The target was the carrier domain of plipastatin synthase subunit C from Bacillus subtilis.

Target sequence: APRNVTEMKLSQLWEDVLKNGPVGIHDNFFDRGGHSLKATALVSRIAKEFDVQVPLKDVFAHPTVEGLATVIREGT

Starting minibinder sequence: SDREALRVIQEALEEPTDEAKPRVVRVVRRYKRAGRLPRARRVIREALGGDEEAADLHLMDFVGAVEREEARAAQ

Folding the sequences together gives this model.
């Protein structure tokens, strides 16, 4: 379950992008049907929602909501 | 052609549906089988507005998908 606002918002963005049901914070984006095209859409959504530029490589490096939320929080 | 490939990739970036990825993978497979992956990378980079790092990440993802398809077909 999400542990903070960043994880809540990010889980919603993931669900919007993946469109295959609820996302747990430890689920791997690329195991849930994610790929580089969807990751690019995710980065665009993150920029709009959090006003933070997350490079595409960080999605590949931190493929869970938990890990990517940490990156976002550290960048704000 | 490179122009057709560019169009397919640009459309997939704009609407990354479940159907978009197989179209891109088929395009990249064509380049791979012709020994022209550097050319595919240039097309991907152009679709991304010149972003070299993103082009490398996308190419890696697409080639991985091609390789998984090739492995499955060989079984």
């Amino acid at each position: 379950a999400p542990r903070n606002v960043t994880e809540m918002k990010l889980s919603q963005l993931w669900e919007d992008v993946l469109k295959n049901g609820p996302v747990g914070i430890h689920d791997n984006f690329f195991d849930r049907g994610g790929h580089s095209l969807k990751a690019t859409a995710l980065v665009s959504r993150i920029a709009k929602e959090f006003d933070v530029q997350v490079p595409l490589k960080d999605v590949f490096a931190h493929p869970t909501v938990e890990g990517l939320a940490t990156v976002i929080r550290e960048g704000t | 052609s490179d122009r057709e490939a560019l169009r397919v990739i640009q459309e997939a970036l704009e609407e990354p549906t479940d159907e978009a990825k197989p179209r891109v993978v088929r395009v990249v497979r064509r380049y791979k089988r012709a020994g022209r992956l550097p050319r595919a990378r240039r097309v991907i980079r152009e679709a991304l507005g010149g972003d070299e790092e993103a082009a490398d990440l996308h190419l890696m993802d697409f080639v991985g998908a091609v390789e998984r398809e090739e492995a499955r077909a060989a079984q």

All structures and effects described here came from computed predictions of the interface, not from measurements.

## Design 1: P16A

The edit P16A, in the loop between the binder's first two helices, left the ranking about the same. Proline had rested against target L37 and K38, whereas alanine only grazed these two and A41. The proline ring therefore seemed dispensable, but the starting sequence remained the working design.

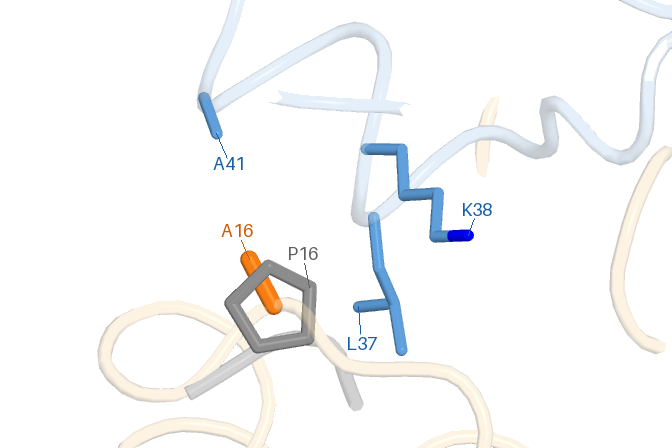
P16A beside target L37, K38 and A41, with the old side chain in gray, the new one in orange and target residues in blue. Each close-up shows one of several predicted models, with close polar atoms joined by dashes; the discussion ignores those that don't recur across predictions.

## Design 2: D61H

With D61H in helix 4, predicted binding was essentially unchanged. Like aspartate, histidine lay against target H35 and S36 and hydrogen bonded to the S36 backbone. A further hydrogen bond to S36 disappeared, as did the contact of binder M60 with target F60, while binder T17 gained a backbone hydrogen bond to target H35. The gain may have offset the losses, and the edit was not kept.

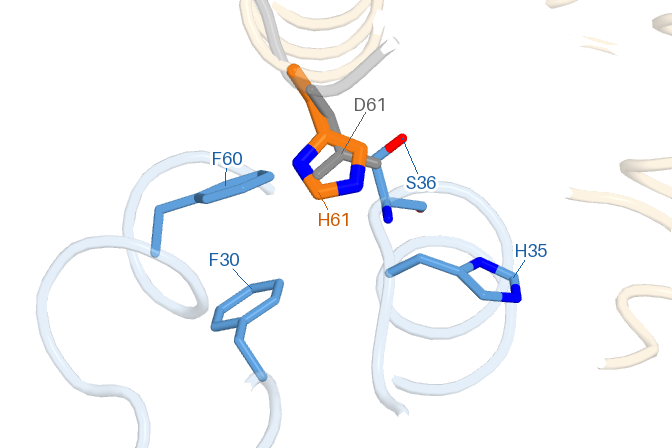
D61H with target F30, H35, S36 and F60.

## Design 3: K21Y

K21Y, in helix 2, ranked better. Lysine had touched only target H35, but tyrosine reached both H35 and L37. Its broad aromatic ring probably gave the target leucine more nonpolar cover, enough to outweigh the lost contact between binder P16 and target K38. This became the working design.

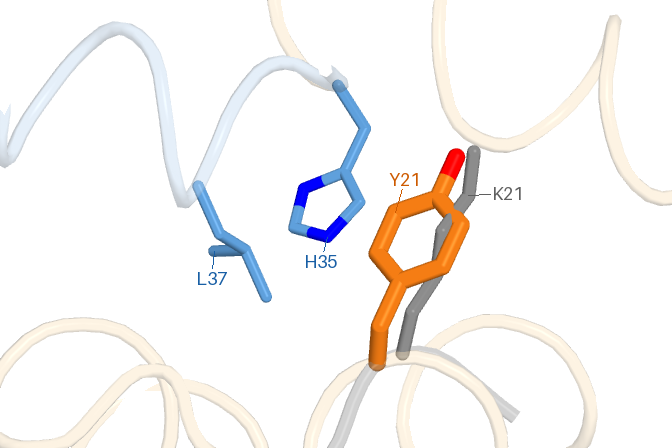
K21Y next to target H35 and L37.

## Design 4: R45V

R45V in helix 3 made no appreciable difference to the ranking. Neither arginine nor valine had a lasting contact with the target, which probably explained why such a large change in size and charge mattered so little. R45 was retained.

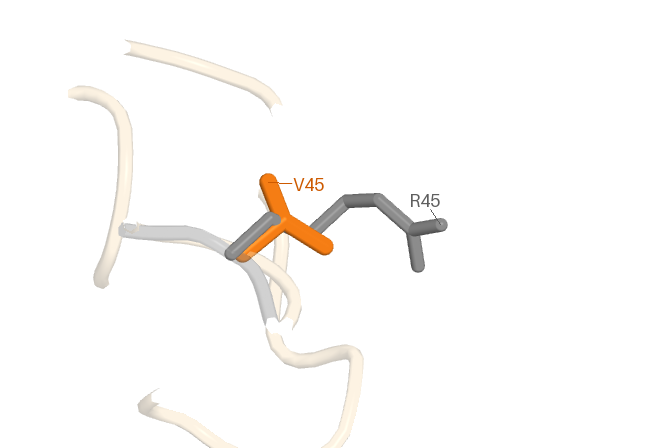
R45V, with no target residue near enough to be drawn.

## Design 5: A12G

Predicted binding grew stronger with A12G in helix 1. Alanine had pressed against target L37, while glycine only brushed it, and binder P16 regained its contact with target K38. Glycine usually costs a helix some stability, but removing the methyl group may have let the surrounding binder residues settle around the target leucine. The working design now carried A12G and K21Y.

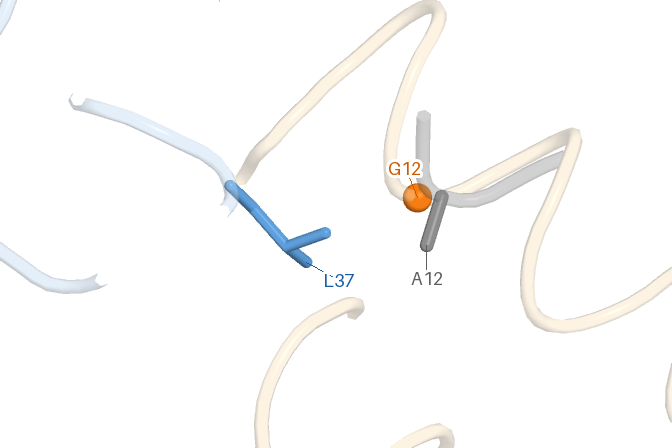
A12G beside target L37.

## Design 6: L57S, H58N and F62M

Together, the helix 4 edits L57S, H58N and F62M ranked far worse. Serine gave up the leucine's contacts with target L56, K57 and F60. Asparagine bonded to the backbone of target L56 in place of the histidine's hydrogen bonds to S36 and T40, and methionine only skimmed target L37, where phenylalanine had packed.

The binder shifted on the target, making new contacts through its P16, V24 and L48 but losing others through E53, M60 and D61. Helix 4 appeared to anchor the original arrangement, although no single edit could be blamed. All three were dropped.

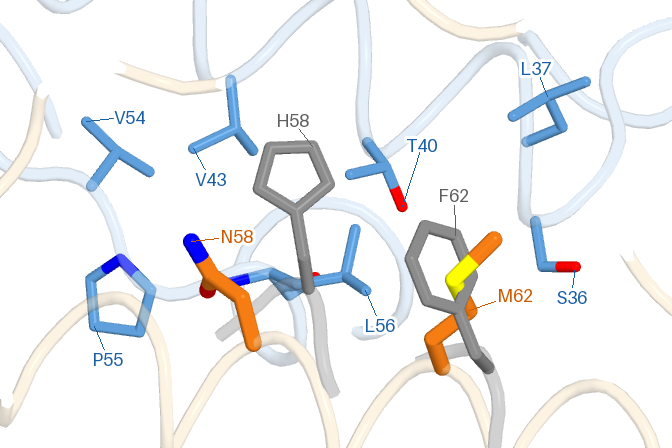
H58N and F62M near target S36, L37, T40 and L56, with the old binder laid onto the new pose.

## Design 7: P16I

The loop edit P16I weakened predicted binding. Isoleucine kept the proline's contacts with target L37 and K38 and added A41, but binder L13 lost touch with target T40. The bulkier, branched side chain may have gained its extra contact by disturbing the fit nearby, and it was not adopted.

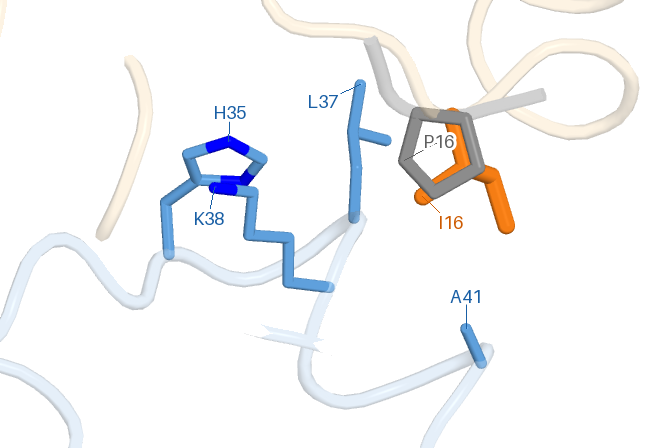
P16I among target H35, L37, K38 and A41.

## Design 8: L57F

The design with L57F in helix 4 ranked worse. Phenylalanine lay against the same target residues as leucine, namely L56, K57 and F60, so the contacts did not explain the decline. A flat, rigid ring may simply have matched this patch less well. L57 stayed.

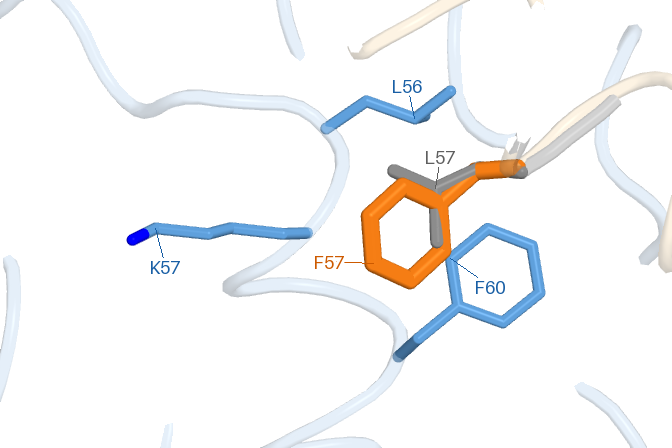
L57F against target L56, K57 and F60.

## Design 9: P16A, P22S and R29L

Combining P16A in the loop with P22S and R29L in helix 2 gave stronger predicted binding. Alanine kept the contact with target L37 but not with K38, and binder D18 gained a hydrogen bond to target H35. Positions 22 and 29 had no stable contact with the target before or after.

Proline restricts the backbone, so replacing two of them may have let the loop and the start of helix 2 adjust. P16A alone had been neutral in an earlier background, and the credit could not be assigned to any one edit. All three joined A12G and K21Y in the working design.

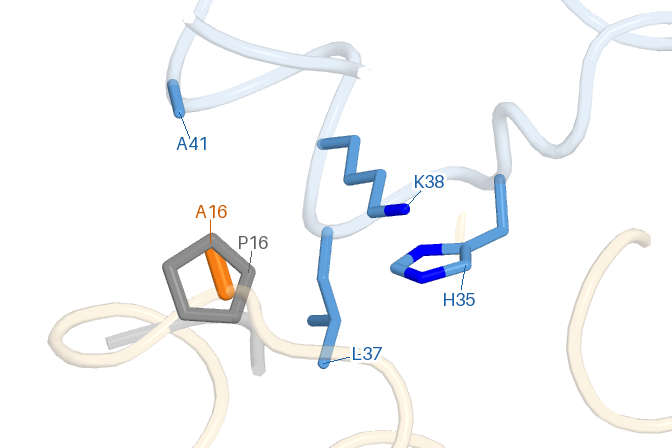
P16A with target H35, L37, K38 and A41.

## Design 10: A16L

A16L, in the same loop, ranked far worse and was discarded. Leucine reached target A41 as well as L37, but the hydrogen bond from binder D18 to target H35 was lost. As with isoleucine, a larger side chain gained a contact while a neighbor lost one, which suggested that the site had room only for compact residues such as alanine or proline.

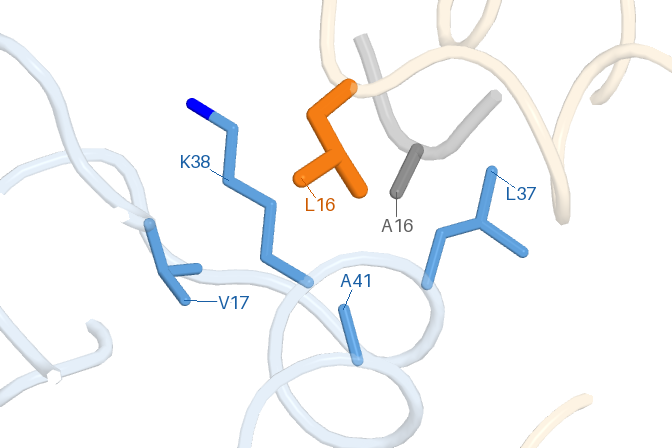
A16L near target V17, L37, K38 and A41.

## Design 11: D61T

Predicted binding became much weaker with D61T in helix 4. Threonine still hydrogen bonded to target S36 and now touched F60, but it lost the bond to the S36 backbone and the packing against H35. Binder M60 also left target F60, and a new salt bridge from binder E53 to target K57 did not compensate. The tolerated histidine had preserved both the backbone bond and the H35 contact, so these were probably the important interactions. D61 was retained.

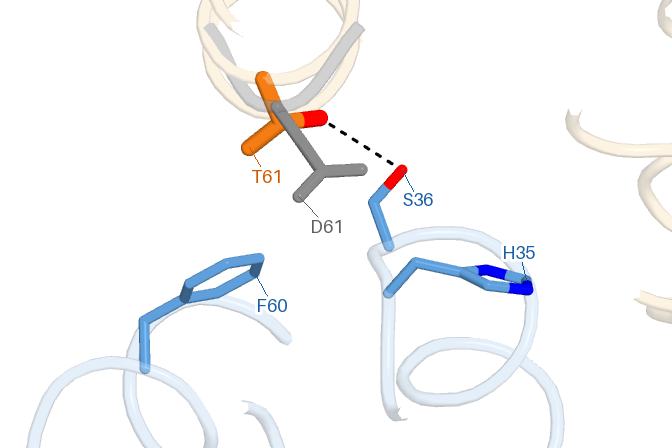
D61T beside target H35, S36 and F60.

## Design 12: H58Y

H58Y in helix 4 ranked far below the working design. Tyrosine maintained the packing against target S36, L37 and L56 and the hydrogen bond to T40, and binder D61 gained a contact with target F60. However, the histidine's hydrogen bond to target S36 was gone. With two nitrogens in a small ring, histidine could apparently bridge the serine and threonine in a way that the longer tyrosine could not. The edit was rejected.

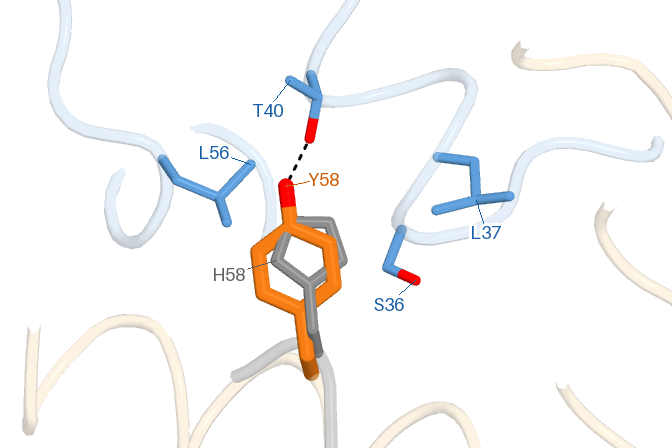
H58Y with target S36, L37, T40 and L56.

## Design 13: D18R, A20S and E53R

D18R and A20S in helix 2, together with E53R in helix 4, sharply weakened predicted binding. Arginine 18 lost the aspartate's salt bridge to target K38 and its hydrogen bond to H35. Serine 20 lost a faint contact with target L37, and arginine 53 only grazed target K57, against which glutamate had rested. Placing positive charges near two target lysines was a plausible cause, though the edits were not tested separately. None was kept.

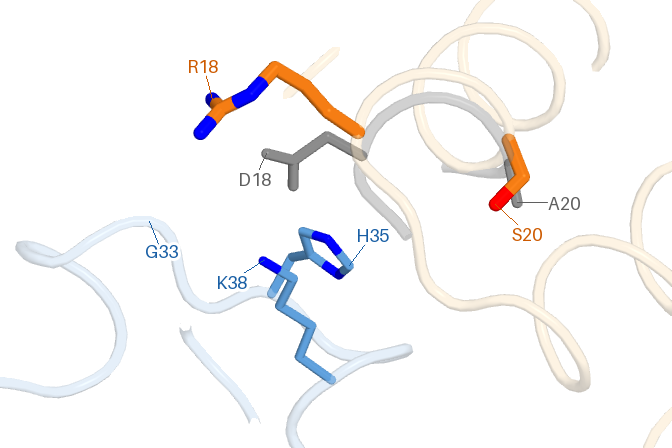
D18R and A20S with target G33, H35 and K38.

## Design 14: G12F

With G12F in helix 1, the design ranked far worse. Glycine had lightly touched target L37, but the phenylalanine variant could not be placed reliably, so its contacts were unknown. The order of preference, glycine over alanine and far over phenylalanine, suggested very little room beside the target leucine. G12 stayed.

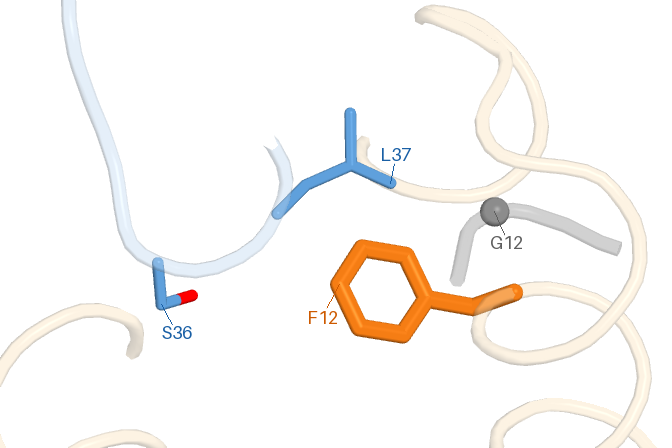
G12F near target S36 and L37.

## Design 15: H58W

H58W in helix 4 also gave much weaker predicted binding. Like tyrosine, tryptophan kept the hydrogen bond to target T40 and lost the one to S36. It also lost the contact with target L56, while binder A16 and F62 came away from target L37 and binder M60 from target F60. The large double ring may have wedged the surfaces apart, and it was not carried forward.

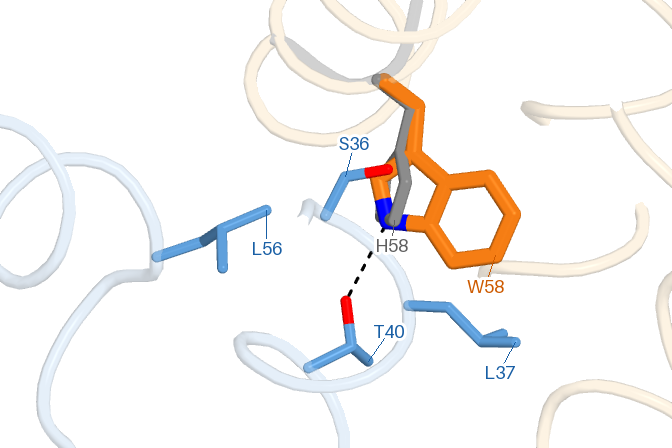
H58W among target S36, L37, T40 and L56.

## Design 16: L13Y, D18A and D61N

The combination of L13Y in helix 1, D18A in helix 2 and D61N in helix 4 ranked far worse. The original residues had engaged target H35, S36, L37 and K38 between them, and no dependable arrangement emerged for the variant. Added bulk near the target leucine or the removal of two negative charges could have contributed. The working design was unchanged.

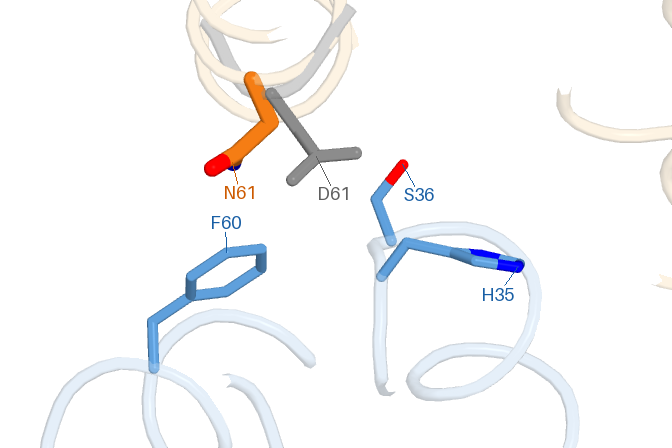
D61N near target H35, S36 and F60, with the variant laid onto the earlier design's pose.

## Design 17: D18Q, L57F and D61T

Predicted binding was far weaker with D18Q in helix 2 plus L57F and D61T in helix 4. The binder's position was too uncertain for its contacts to be read. L57F and D61T had each ranked worse alone, and neutral glutamine could not reproduce the aspartate's salt bridge to target K38, although its share of the loss was unknown. The set was discarded.

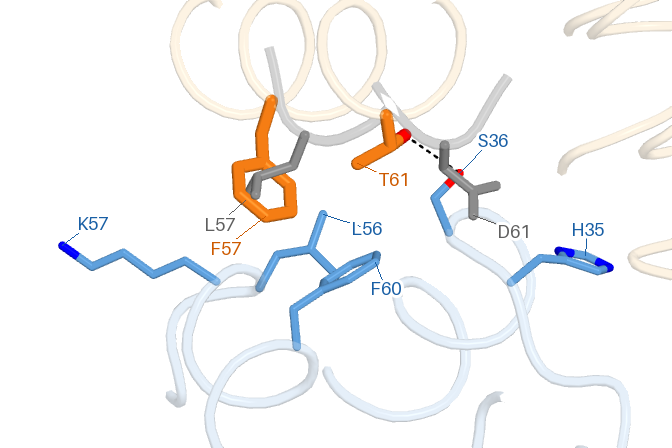
L57F and D61T with target H35, S36, L56, K57 and F60.

## Design 18: H58R

H58R in helix 4 ranked far worse, and the prediction gave no trustworthy placement of the binder. Arginine can donate hydrogen bonds, but its long, charged side chain was probably a poor substitute for a compact ring bonded to target S36 and T40 and flanked by L37 and L56. H58 remained.

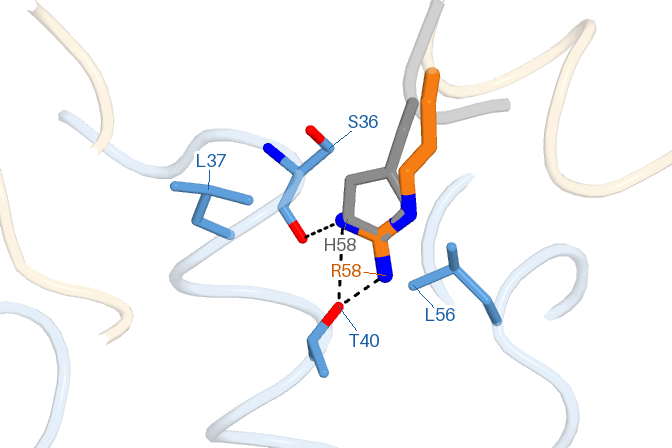
H58R beside target S36, L37, T40 and L56.

## Design 19: L13E

L13E in helix 1 led to weaker predicted binding. Leucine had packed against target L37, whereas glutamate made only glancing contact with L37 and T40. Exchanging a nonpolar partner for a charged one likely left the target leucine less well covered, and the edit was not kept.

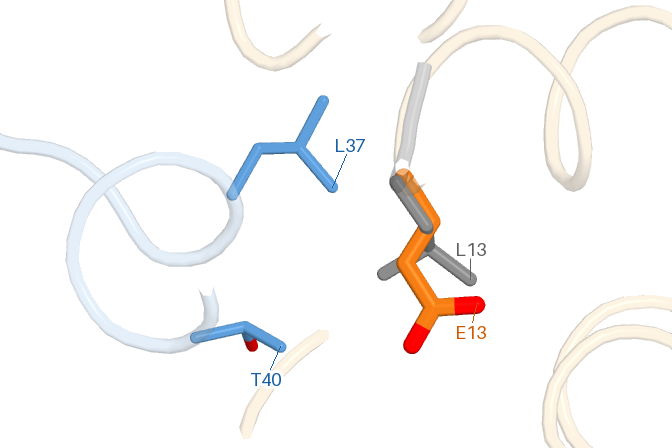
L13E next to target L37 and T40.

## The final design and what the predictions favored

The best design overall was design 9, which carried A12G, P16A, K21Y, P22S and R29L. It ranked far better than the start, and its interface was predicted with confidence.

Final sequence: SDREALRVIQEGLEEATDEAYSRVVRVVLRYKRAGRLPRARRVIREALGGDEEAADLHLMDFVGAVEREEARAAQ

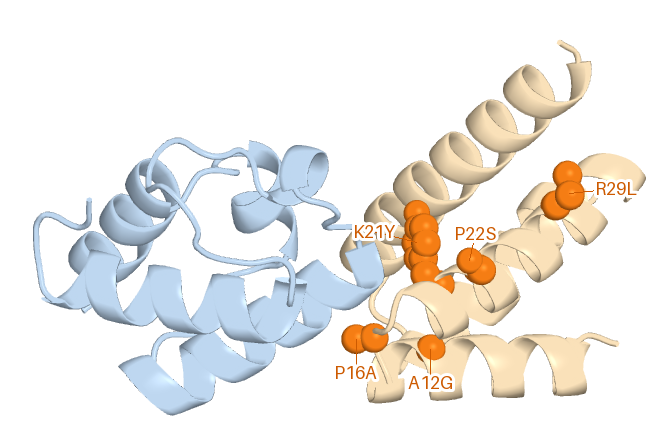
The whole final complex, with the target in pale blue, the binder in pale orange and side chains that differ from the start as orange spheres.

The predictions favored a binder that surrounded target L37 with nonpolar surface without crowding it. Binder L13, A16, Y21 and F62 supplied that surface, with glycine preferred at position 12 and a compact residue at 16. Bulky side chains at 12 or 16, or a negative charge at 13, ranked worse.

On helix 4, the predictions favored histidine at 58, bonded to both target S36 and T40, over every larger replacement tried. Position 61 was best served by a residue that reached the target's S36 backbone and H35, as aspartate and histidine did and threonine did not. At 57, leucine suited the patch of target L56, K57 and F60 better than phenylalanine.

Acidic residues at binder positions 18 and 53, near target K38 and K57, also appeared worth keeping, and positive charges there worth avoiding, although that evidence came only from combined edits.